Biochemist: The target is a hydrolase from Leptospira: MSEIKTSFLKNGEREYKYLSLGNGKKLIFFFHGFPDDAGSMKELMEIFSKKDFTCIAPFMRGYSPGSNVPFSGTVSIAELAGDLKFIVESLKSVYNPETTIVLGHDWGAIASYAFSNLSPGIIDTLVALSVPPIPTYLKNLLVYPSQIVRSWYILFFQIRAGIPEAALLKNDLLRRLWEDWSPGWKIPEERFREVFENLKVHENLITALGYYRGLLTPGNFALWNSSRELVFHKISVPTLILAGEKDECISTSVYKGLELEFYSRVSFQVIDKAGHFLHLEAPERVAKEIFRFIKL

The starting minibinder is: GRSSDDDDEEERRLKKRLRKLEKEFKPVLKRYIKFAKDPDNFNEEELIEILRELRRIALKLGKVILKLREIKERKKRR

Predicted structure:
């Protein structure tokens, strides 16, 4: 019986925590988003480990001790892409896999799109859950203003003086995001409690909010410029994009025209009856769509 | 506590303000997209100006939307 293991990678002073499962010849990474952590990938990891995969679920920057060093209140997309590059390259050299897949959800998807442009040719397949490429999102935000209201939390998190932090921890906002983004879904209470306890750690919460804050307050021009180069460059890796029909965080309408962001094969599928948290709500359907896309 | 009529009036005012802020946001977002898409644009002063405008409008939008959500919650409890 295989067990999920906890391991660490160091890049200088920065340390990344990751979960691993399986010993297959194919390598797959699962990068989580907000508000979440790597523990939410366990069901997908179990499914894939039975299909000749070694499964890796890293904790994103700010979601484990020592992962945001030196500490910063903003995080750029270029820095996230660099994190993914380091993690993927390091573990590919360990496992020497036949094929490599990166799956990202939410902010993990945003980081994964950018990573694919930072390190072209290093992975065989990209899977993005619940978020389109940023250029697609921005263009459609101009056309579908109802998405501005759905994206209220992005705007709210720009507020300082501890107001979003207090709302998330003391005013039940963290639970409301899970419930609101996936209406009608019975949230898995133990999973939510684990995410809450992790984000309750001050440095973790500030860093997680720093992803959003870095969008409008970049650390410096060079980081902004590197980020926009990765974001606005068309993607060359075969990509599967999955969105929930009932997703109230990111409407399916803002995926329109996503193919314009790709030089490669891209497929977009809507998962009926699921919301924002596809990896928790419909792990078997997500896996089935991936197996179909890679012809497994 | 606050009456249902007070909440309805405040909601109406906030929705009007929301639409005004959305109209203000759209041209600044267009300017940002055009700036960010051009790989040859390195005008840091222009970037700072655009981001300052986006942050200003984003903060106002966020506050209005949060207040609208609070009204919605109070109405549910009634």

All structures and binding effects here are predictions, as none of these binders has been made or tested.

What does L51E do?

Structural biologist: The binder's Leu51, in its second helix, rests against the target's Leu216 and Pro218. With the edit, the model finds binding less likely, so the starting design remains the reference. Glutamate only grazes the target's Thr217, Pro218 and Trp224, and a charged group is probably a poor replacement on this greasy patch.

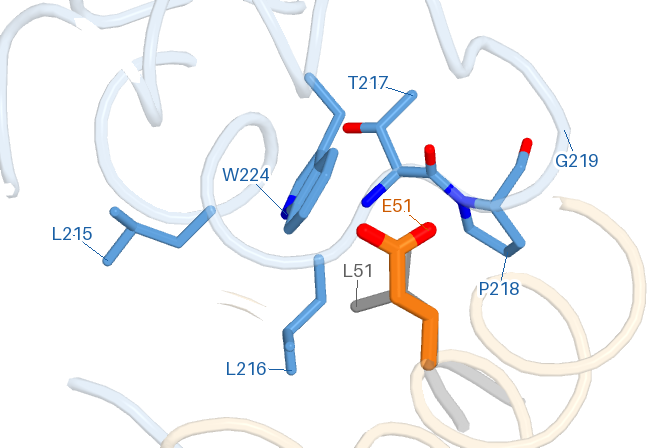
L51E beside the target's Leu216, Pro218 and Trp224, with the old side chain gray, the new one orange and target residues blue. The close-ups each come from a single predicted structure, whose polar contacts are dashed; the text follows the consensus of the predictions, so the two can differ.

Biochemist: And E44I, earlier in that helix?

Structural biologist: Glu44 lies against the target's Phe221. This candidate is far less likely to bind, by the model, and is dropped. It cannot be placed on the target with confidence, so there are no reliable contacts to explain why.

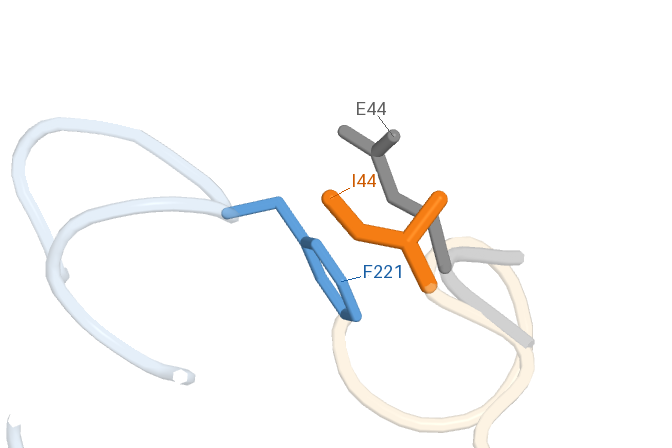
E44I near the target's Phe221, with the variant laid onto the earlier design's pose.

Biochemist: What about K26Q, in the first helix?

Structural biologist: Lys26 leans on the target's Leu142 and hydrogen-bonds to its backbone. Predicted binding becomes less likely, so lysine stays. Glutamine still touches Leu142 but bonds to the backbone of neighboring Leu141. Lysine's reach or charge may suit this spot better.

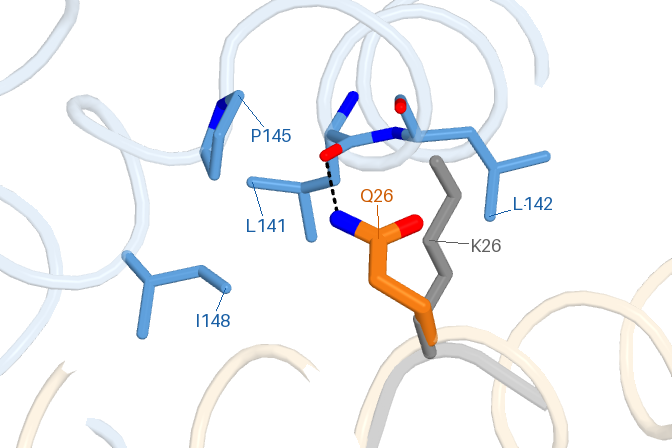
K26Q with the target's Leu141 and Leu142.

Biochemist: How does A58G fare?

Structural biologist: Ala58, in the second helix, contacts the target's Leu155. The model rates binding about as likely as before, and the reference stands. Glycine hardly reaches Leu155, while the binder's Ile65 picks up the target's Val149. The methyl group seems to contribute little.

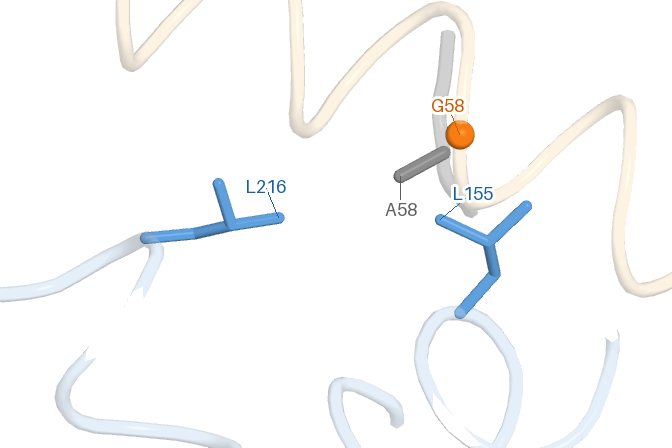
A58G near the target's Leu155 and Leu216.

Biochemist: Suppose the edits are K37N+L47F+I65T?

Structural biologist: Lys37 touches the target's Phe232, Leu47 its Phe221 and Trp224, and Ile65 its Trp152. The combination is less likely to bind, by the model, and is set aside. Asn37 and Thr65 keep those partners, and the binder's Tyr32 gains the target's Leu138, but Phe47 loses Phe221. That loss, or a smaller, more polar threonine against tryptophan, could be responsible; the edits cannot be separated.

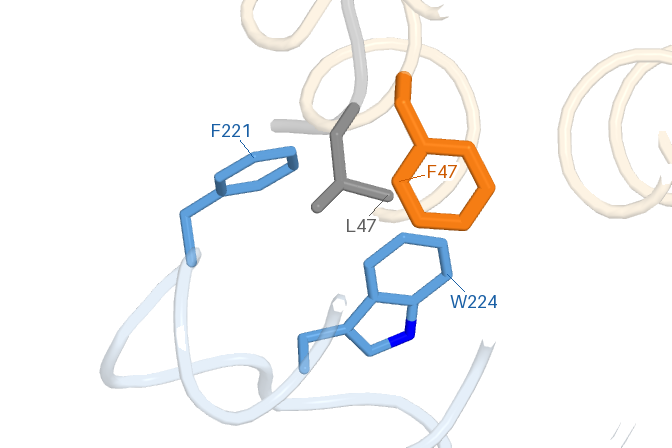
L47F with the target's Phe221 and Trp224.

Biochemist: What happens with K37Y+I48L+E73D?

Structural biologist: Lys37, at the end of the first helix, meets the target's Phe232. In the second helix, Ile48 has no consistent partner, and Glu73 lies against the target's Arg176 in a salt bridge. The model makes this candidate more likely to bind, and it becomes the reference with all three edits.

Tyr37 keeps Phe232, lies along the target's Lys139, and hydrogen-bonds to both Lys139 and Glu261. Leu48 still has no regular contact, and Asp73 retains the salt bridge. Elsewhere, the binder's Tyr32, Ile65 and Leu66 gain the target's Leu138, Ile148 and Trp152, respectively. A ring with a polar tip suits the mixed surroundings of position 37, making tyrosine a plausible contributor, though its effect is not isolated.

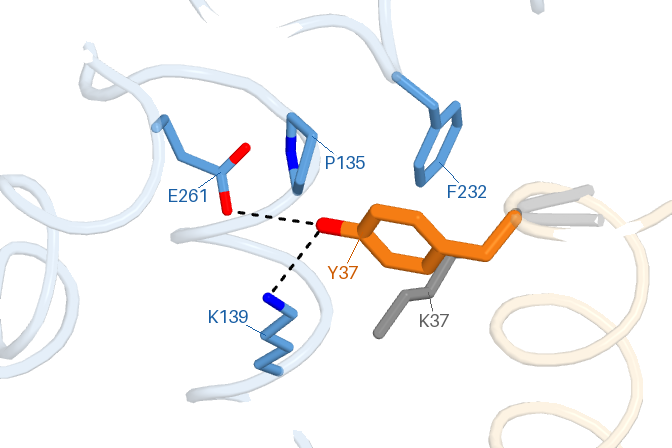
K37Y with the target's Lys139, Phe232 and Glu261.

Biochemist: What does F25H do to this reference?

Structural biologist: Phe25, in the first helix, sits against the target's Ile148. The predicted chance of binding is essentially unchanged, and phenylalanine is kept. Histidine only brushes Ile148, and the binder's Leu66 loses the target's Trp152, which suggests neither contact is critical here.

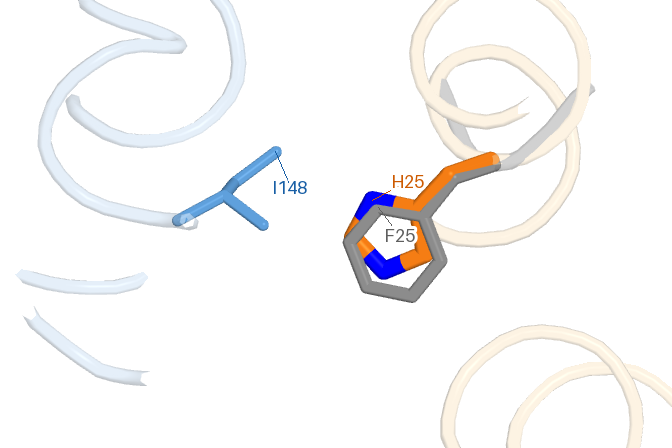
F25H beside the target's Ile148.

Biochemist: And K26Q+Y37K+G62Q?

Structural biologist: Lys26 bonds to the backbone of the target's Leu142, Tyr37 engages its Lys139, Phe232 and Glu261, and Gly62, in the second helix, scarcely meets its Leu155. Binding is far less likely, by the model, so none of these edits is kept.

Gln26 preserves the backbone bond, but Lys37 holds only Phe232, giving up both hydrogen bonds. Gln62 reaches the target's Phe156 and Ile159, putting a polar amide against hydrophobic side chains. The binder also loses contact with the target's Gln158 and some with Leu138. K26Q was already unfavorable alone, and all three edits may share the cost.

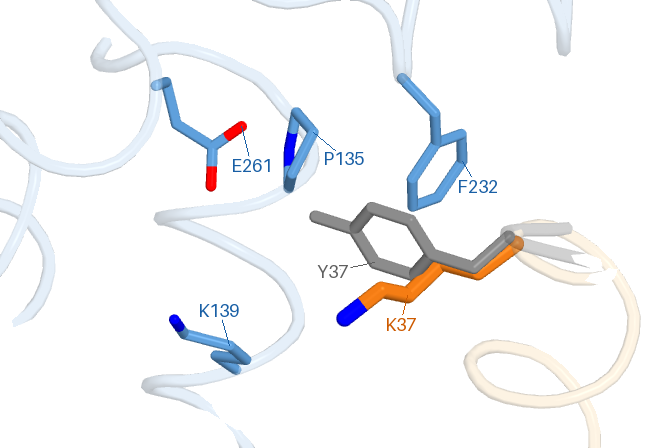
Y37K with the target's Lys139, Phe232 and Glu261.

Biochemist: What about A36P?

Structural biologist: Ala36, late in the first helix, nestles against the target's Arg228 and Phe232, and its backbone hydrogen-bonds to Arg228. The model finds the candidate much less likely to bind, and alanine stays. Proline barely reaches Arg228, which bonds instead to the backbone of the binder's Tyr32 and Phe35. Tyr32 loses its hydrogen bond to the target's Trp224, and Tyr37 lets go of the target's Lys139. Proline lacks the amide hydrogen a helix needs, so it probably distorts this stretch.

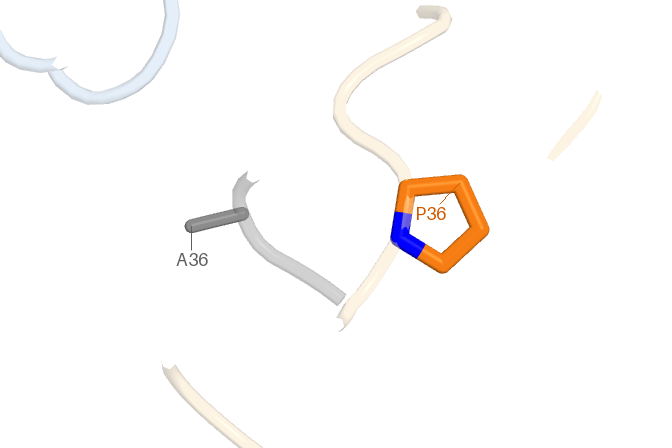
A36P, with the old binder laid onto the new pose and no target residue close enough to draw.

Biochemist: How about L54F+L61P+R69M, all in the second helix?

Structural biologist: Leu54 touches the target's Leu216 and Leu61 its Leu155, while Arg69 lies on its Trp152 and forms a salt bridge with its Asp180. The modelled likelihood of binding falls sharply, and the reference holds. Phe54 and Pro61 keep their partners. Met69 contacts the target's Trp152 and Arg176 but cannot make the salt bridge. A mid-helix proline and the missing charge pair are both reasonable suspects.

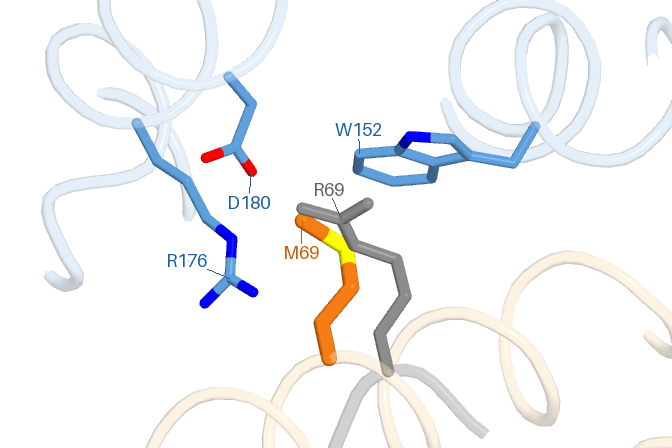
R69M with the target's Trp152, Arg176 and Asp180.

Biochemist: Back at position 36, what does A36L do?

Structural biologist: It replaces the alanine that meets the target's Arg228 and Phe232. By the model, binding is less likely, and the edit is discarded. Leucine keeps those contacts and the backbone bond, and adds the target's Trp224. However, the binder's Tyr37 loses its bond to the target's Glu261, and Tyr32 and Ile65 lose the target's Leu138 and Ile148. The extra bulk may push the binder off other partners.

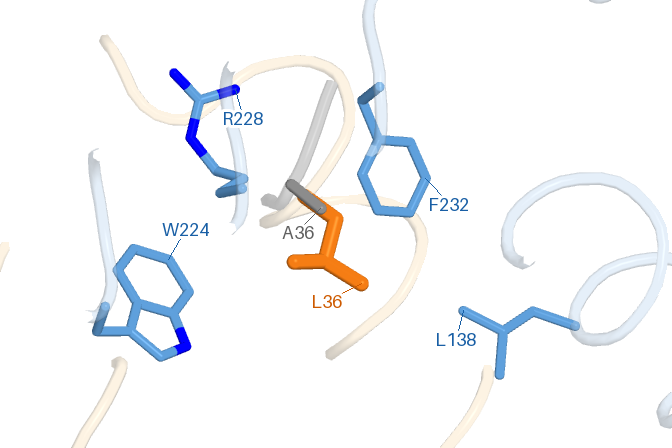
A36L among the target's Leu138, Trp224, Arg228 and Phe232.

Biochemist: And I33V+A36S+I65M?

Structural biologist: Ile33 spans the target's Leu138 and Leu142, Ala36 meets its Arg228 and Phe232, and Ile65 touches its Ile148, Val149 and Trp152. This set also comes out less likely to bind in the model and is not carried forward. Ser36 and Met65 retain their partners, but the shorter Val33 loses Leu142, and the binder's Leu66 loses Trp152. Thinner hydrophobic packing could explain it, though no single edit can be blamed.

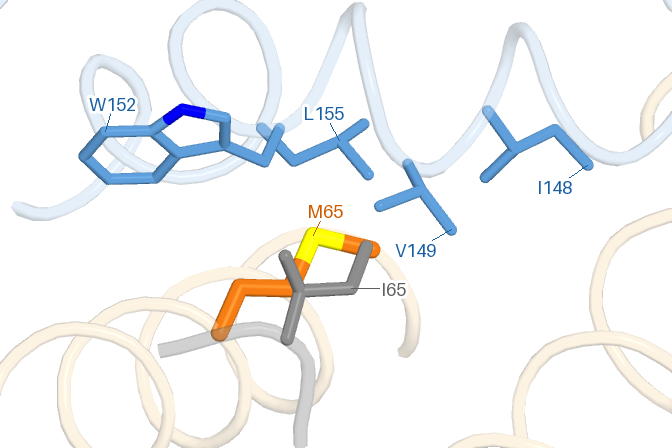
I65M with the target's Ile148, Val149 and Trp152.

Biochemist: What happens with G62L?

Structural biologist: Gly62 has no side chain and makes only glancing contact with the target's Leu155. The candidate is more likely to bind, by the model, and takes over as the reference. Leucine fits against the target's Leu155, Phe156 and Ile159. The binder's Leu59 gives up the target's Gln158 and Ile159, and Leu61 gives up Leu155, but covering this hydrophobic patch from position 62 apparently outweighs that. Leucine also favors a helix more than glycine does. Glutamine reached part of the same patch earlier, but it is polar and came with other edits.

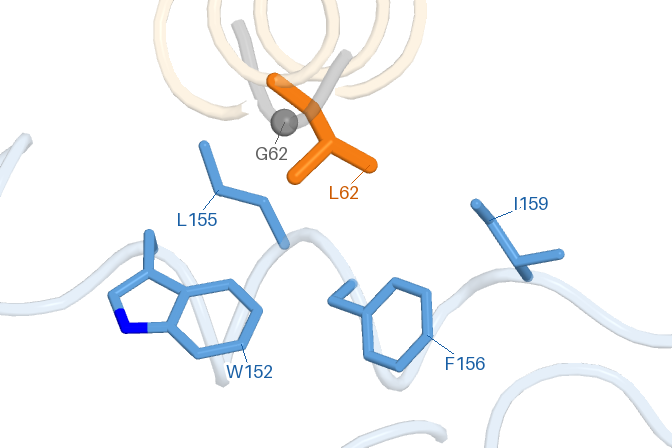
G62L with the target's Leu155, Phe156 and Ile159.

Biochemist: What does F35Y do?

Structural biologist: Phe35, in the first helix, rests on the target's Trp224. The model sees little difference in the likelihood of binding, so the reference is unchanged. Tyrosine keeps the contact, and its hydroxyl finds no bonding partner on the target. The binder's Tyr32 loses its hydrogen bond to Trp224, so that bond appears dispensable here.

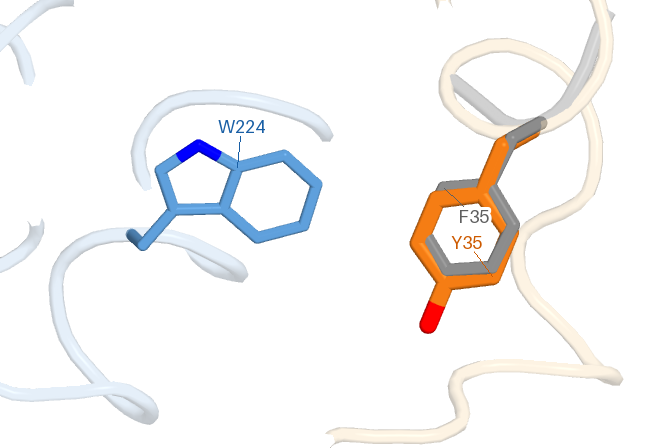
F35Y beside the target's Trp224.

Biochemist: And E10D+L51E+R55Y?

Structural biologist: Glu10, in the first helix, has no lasting target contact. Leu51 now touches only the target's Pro218, while Arg55 lies against its Leu216 and bonds to that backbone. Binding is about equally likely, by the model, and the edits are not adopted.

Asp10 remains unengaged, and Glu51 keeps Pro218. Tyr55 trades the backbone bond for contact with the target's Gln158, Leu216 and Pro218, and the binder's Leu48 also reaches Pro218. L51E was unfavorable alone in the starting design. The added packing may compensate here, or Leu51 may matter less in this reference.

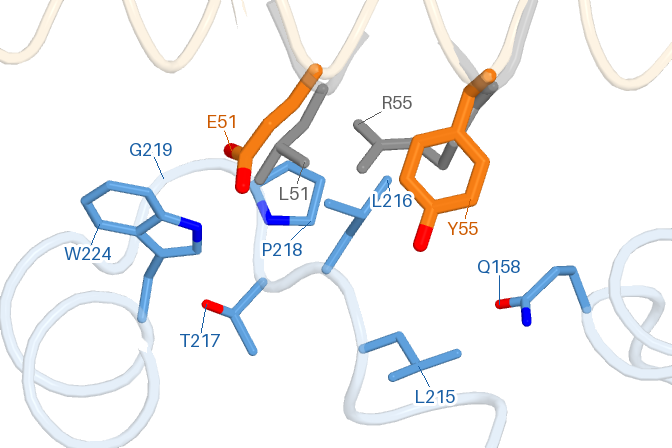
L51E and R55Y near the target's Gln158, Leu216 and Pro218.

Biochemist: What about N41S, in the loop between the helices?

Structural biologist: Asn41 makes no consistent target contact in this reference. The predicted chance of binding stays about level, and asparagine remains. Serine finds no partner either, although the binder's Phe42 gains the target's Trp224. Swapping small polar residues here probably changes little.

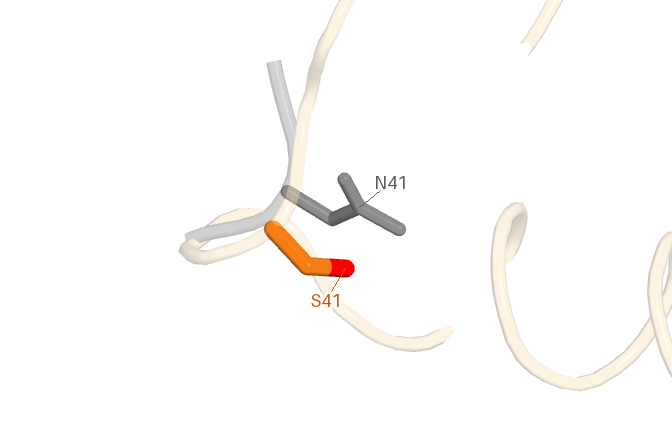
N41S, with no target residue close enough to draw.

Biochemist: And D38E, in the same loop?

Structural biologist: Asp38 likewise has no regular partner on the target. By the model, the candidate is about as likely to bind as the reference, which is retained. Glutamate keeps the charge and stays unengaged, so its extra length seems immaterial.

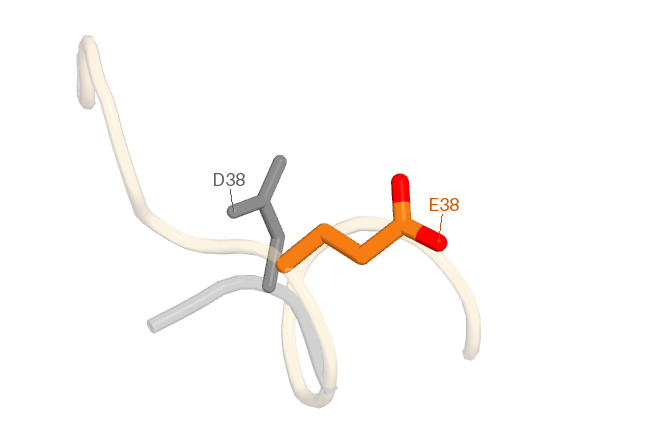
D38E, with no target residue near enough to be shown.

Biochemist: Which design comes out best overall?

Structural biologist: The one carrying K37Y+I48L+G62L+E73D. It is more likely to bind than the starting design, by the model, and its interface is predicted with confidence.

Its sequence is: GRSSDDDDEEERRLKKRLRKLEKEFKPVLKRYIKFAYDPDNFNEEELLEILRELRRIALKLLKVILKLREIKDRKKRR

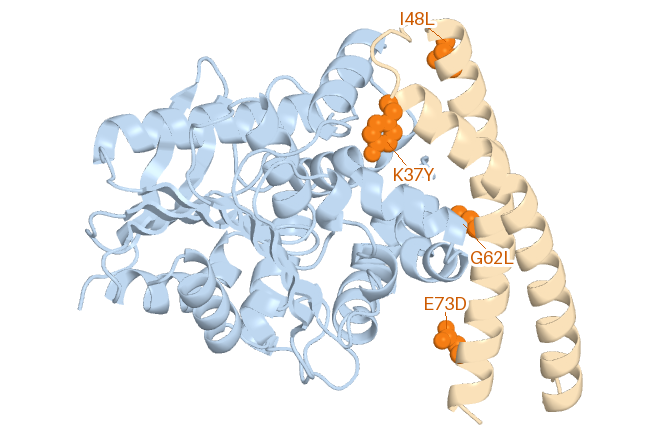
The final complex, with the target pale blue, the binder pale orange and the side chains that differ from the start as orange spheres.

Biochemist: So what does this target want from a binder?

Structural biologist: The predictions favor two intact helices covering its hydrophobic patches, with polar contacts at the margins. On the binder's first helix, Leu29 and Ile33 supply aliphatic packing around the target's Leu138, Leu141 and Leu142, while Tyr32 and Phe35 set rings against its Trp224. Lysine is preferred to glutamine at 26, and small alanine suits 36. Tyrosine at 37 can both touch the target's Phe232 and bond to its Lys139 and Glu261, though it never appeared as a lone edit.

On the second helix, the clearest single gain is leucine at 62, against the target's Leu155, Phe156 and Ile159. The favored design also keeps Glu44 and Leu47 by the target's Phe221, leucines at 51 and 54 by its Pro218 and Leu216, and Ile65 and Leu66 on its Trp152, with Arg69 paired to its Asp180.

The predictions argue against proline in these helices, bulk at 36, isoleucine at 44 and glutamate at 51 without other changes. They tolerate the modest swaps at 25, 35, 38, 41 and 58, but show no gain from them.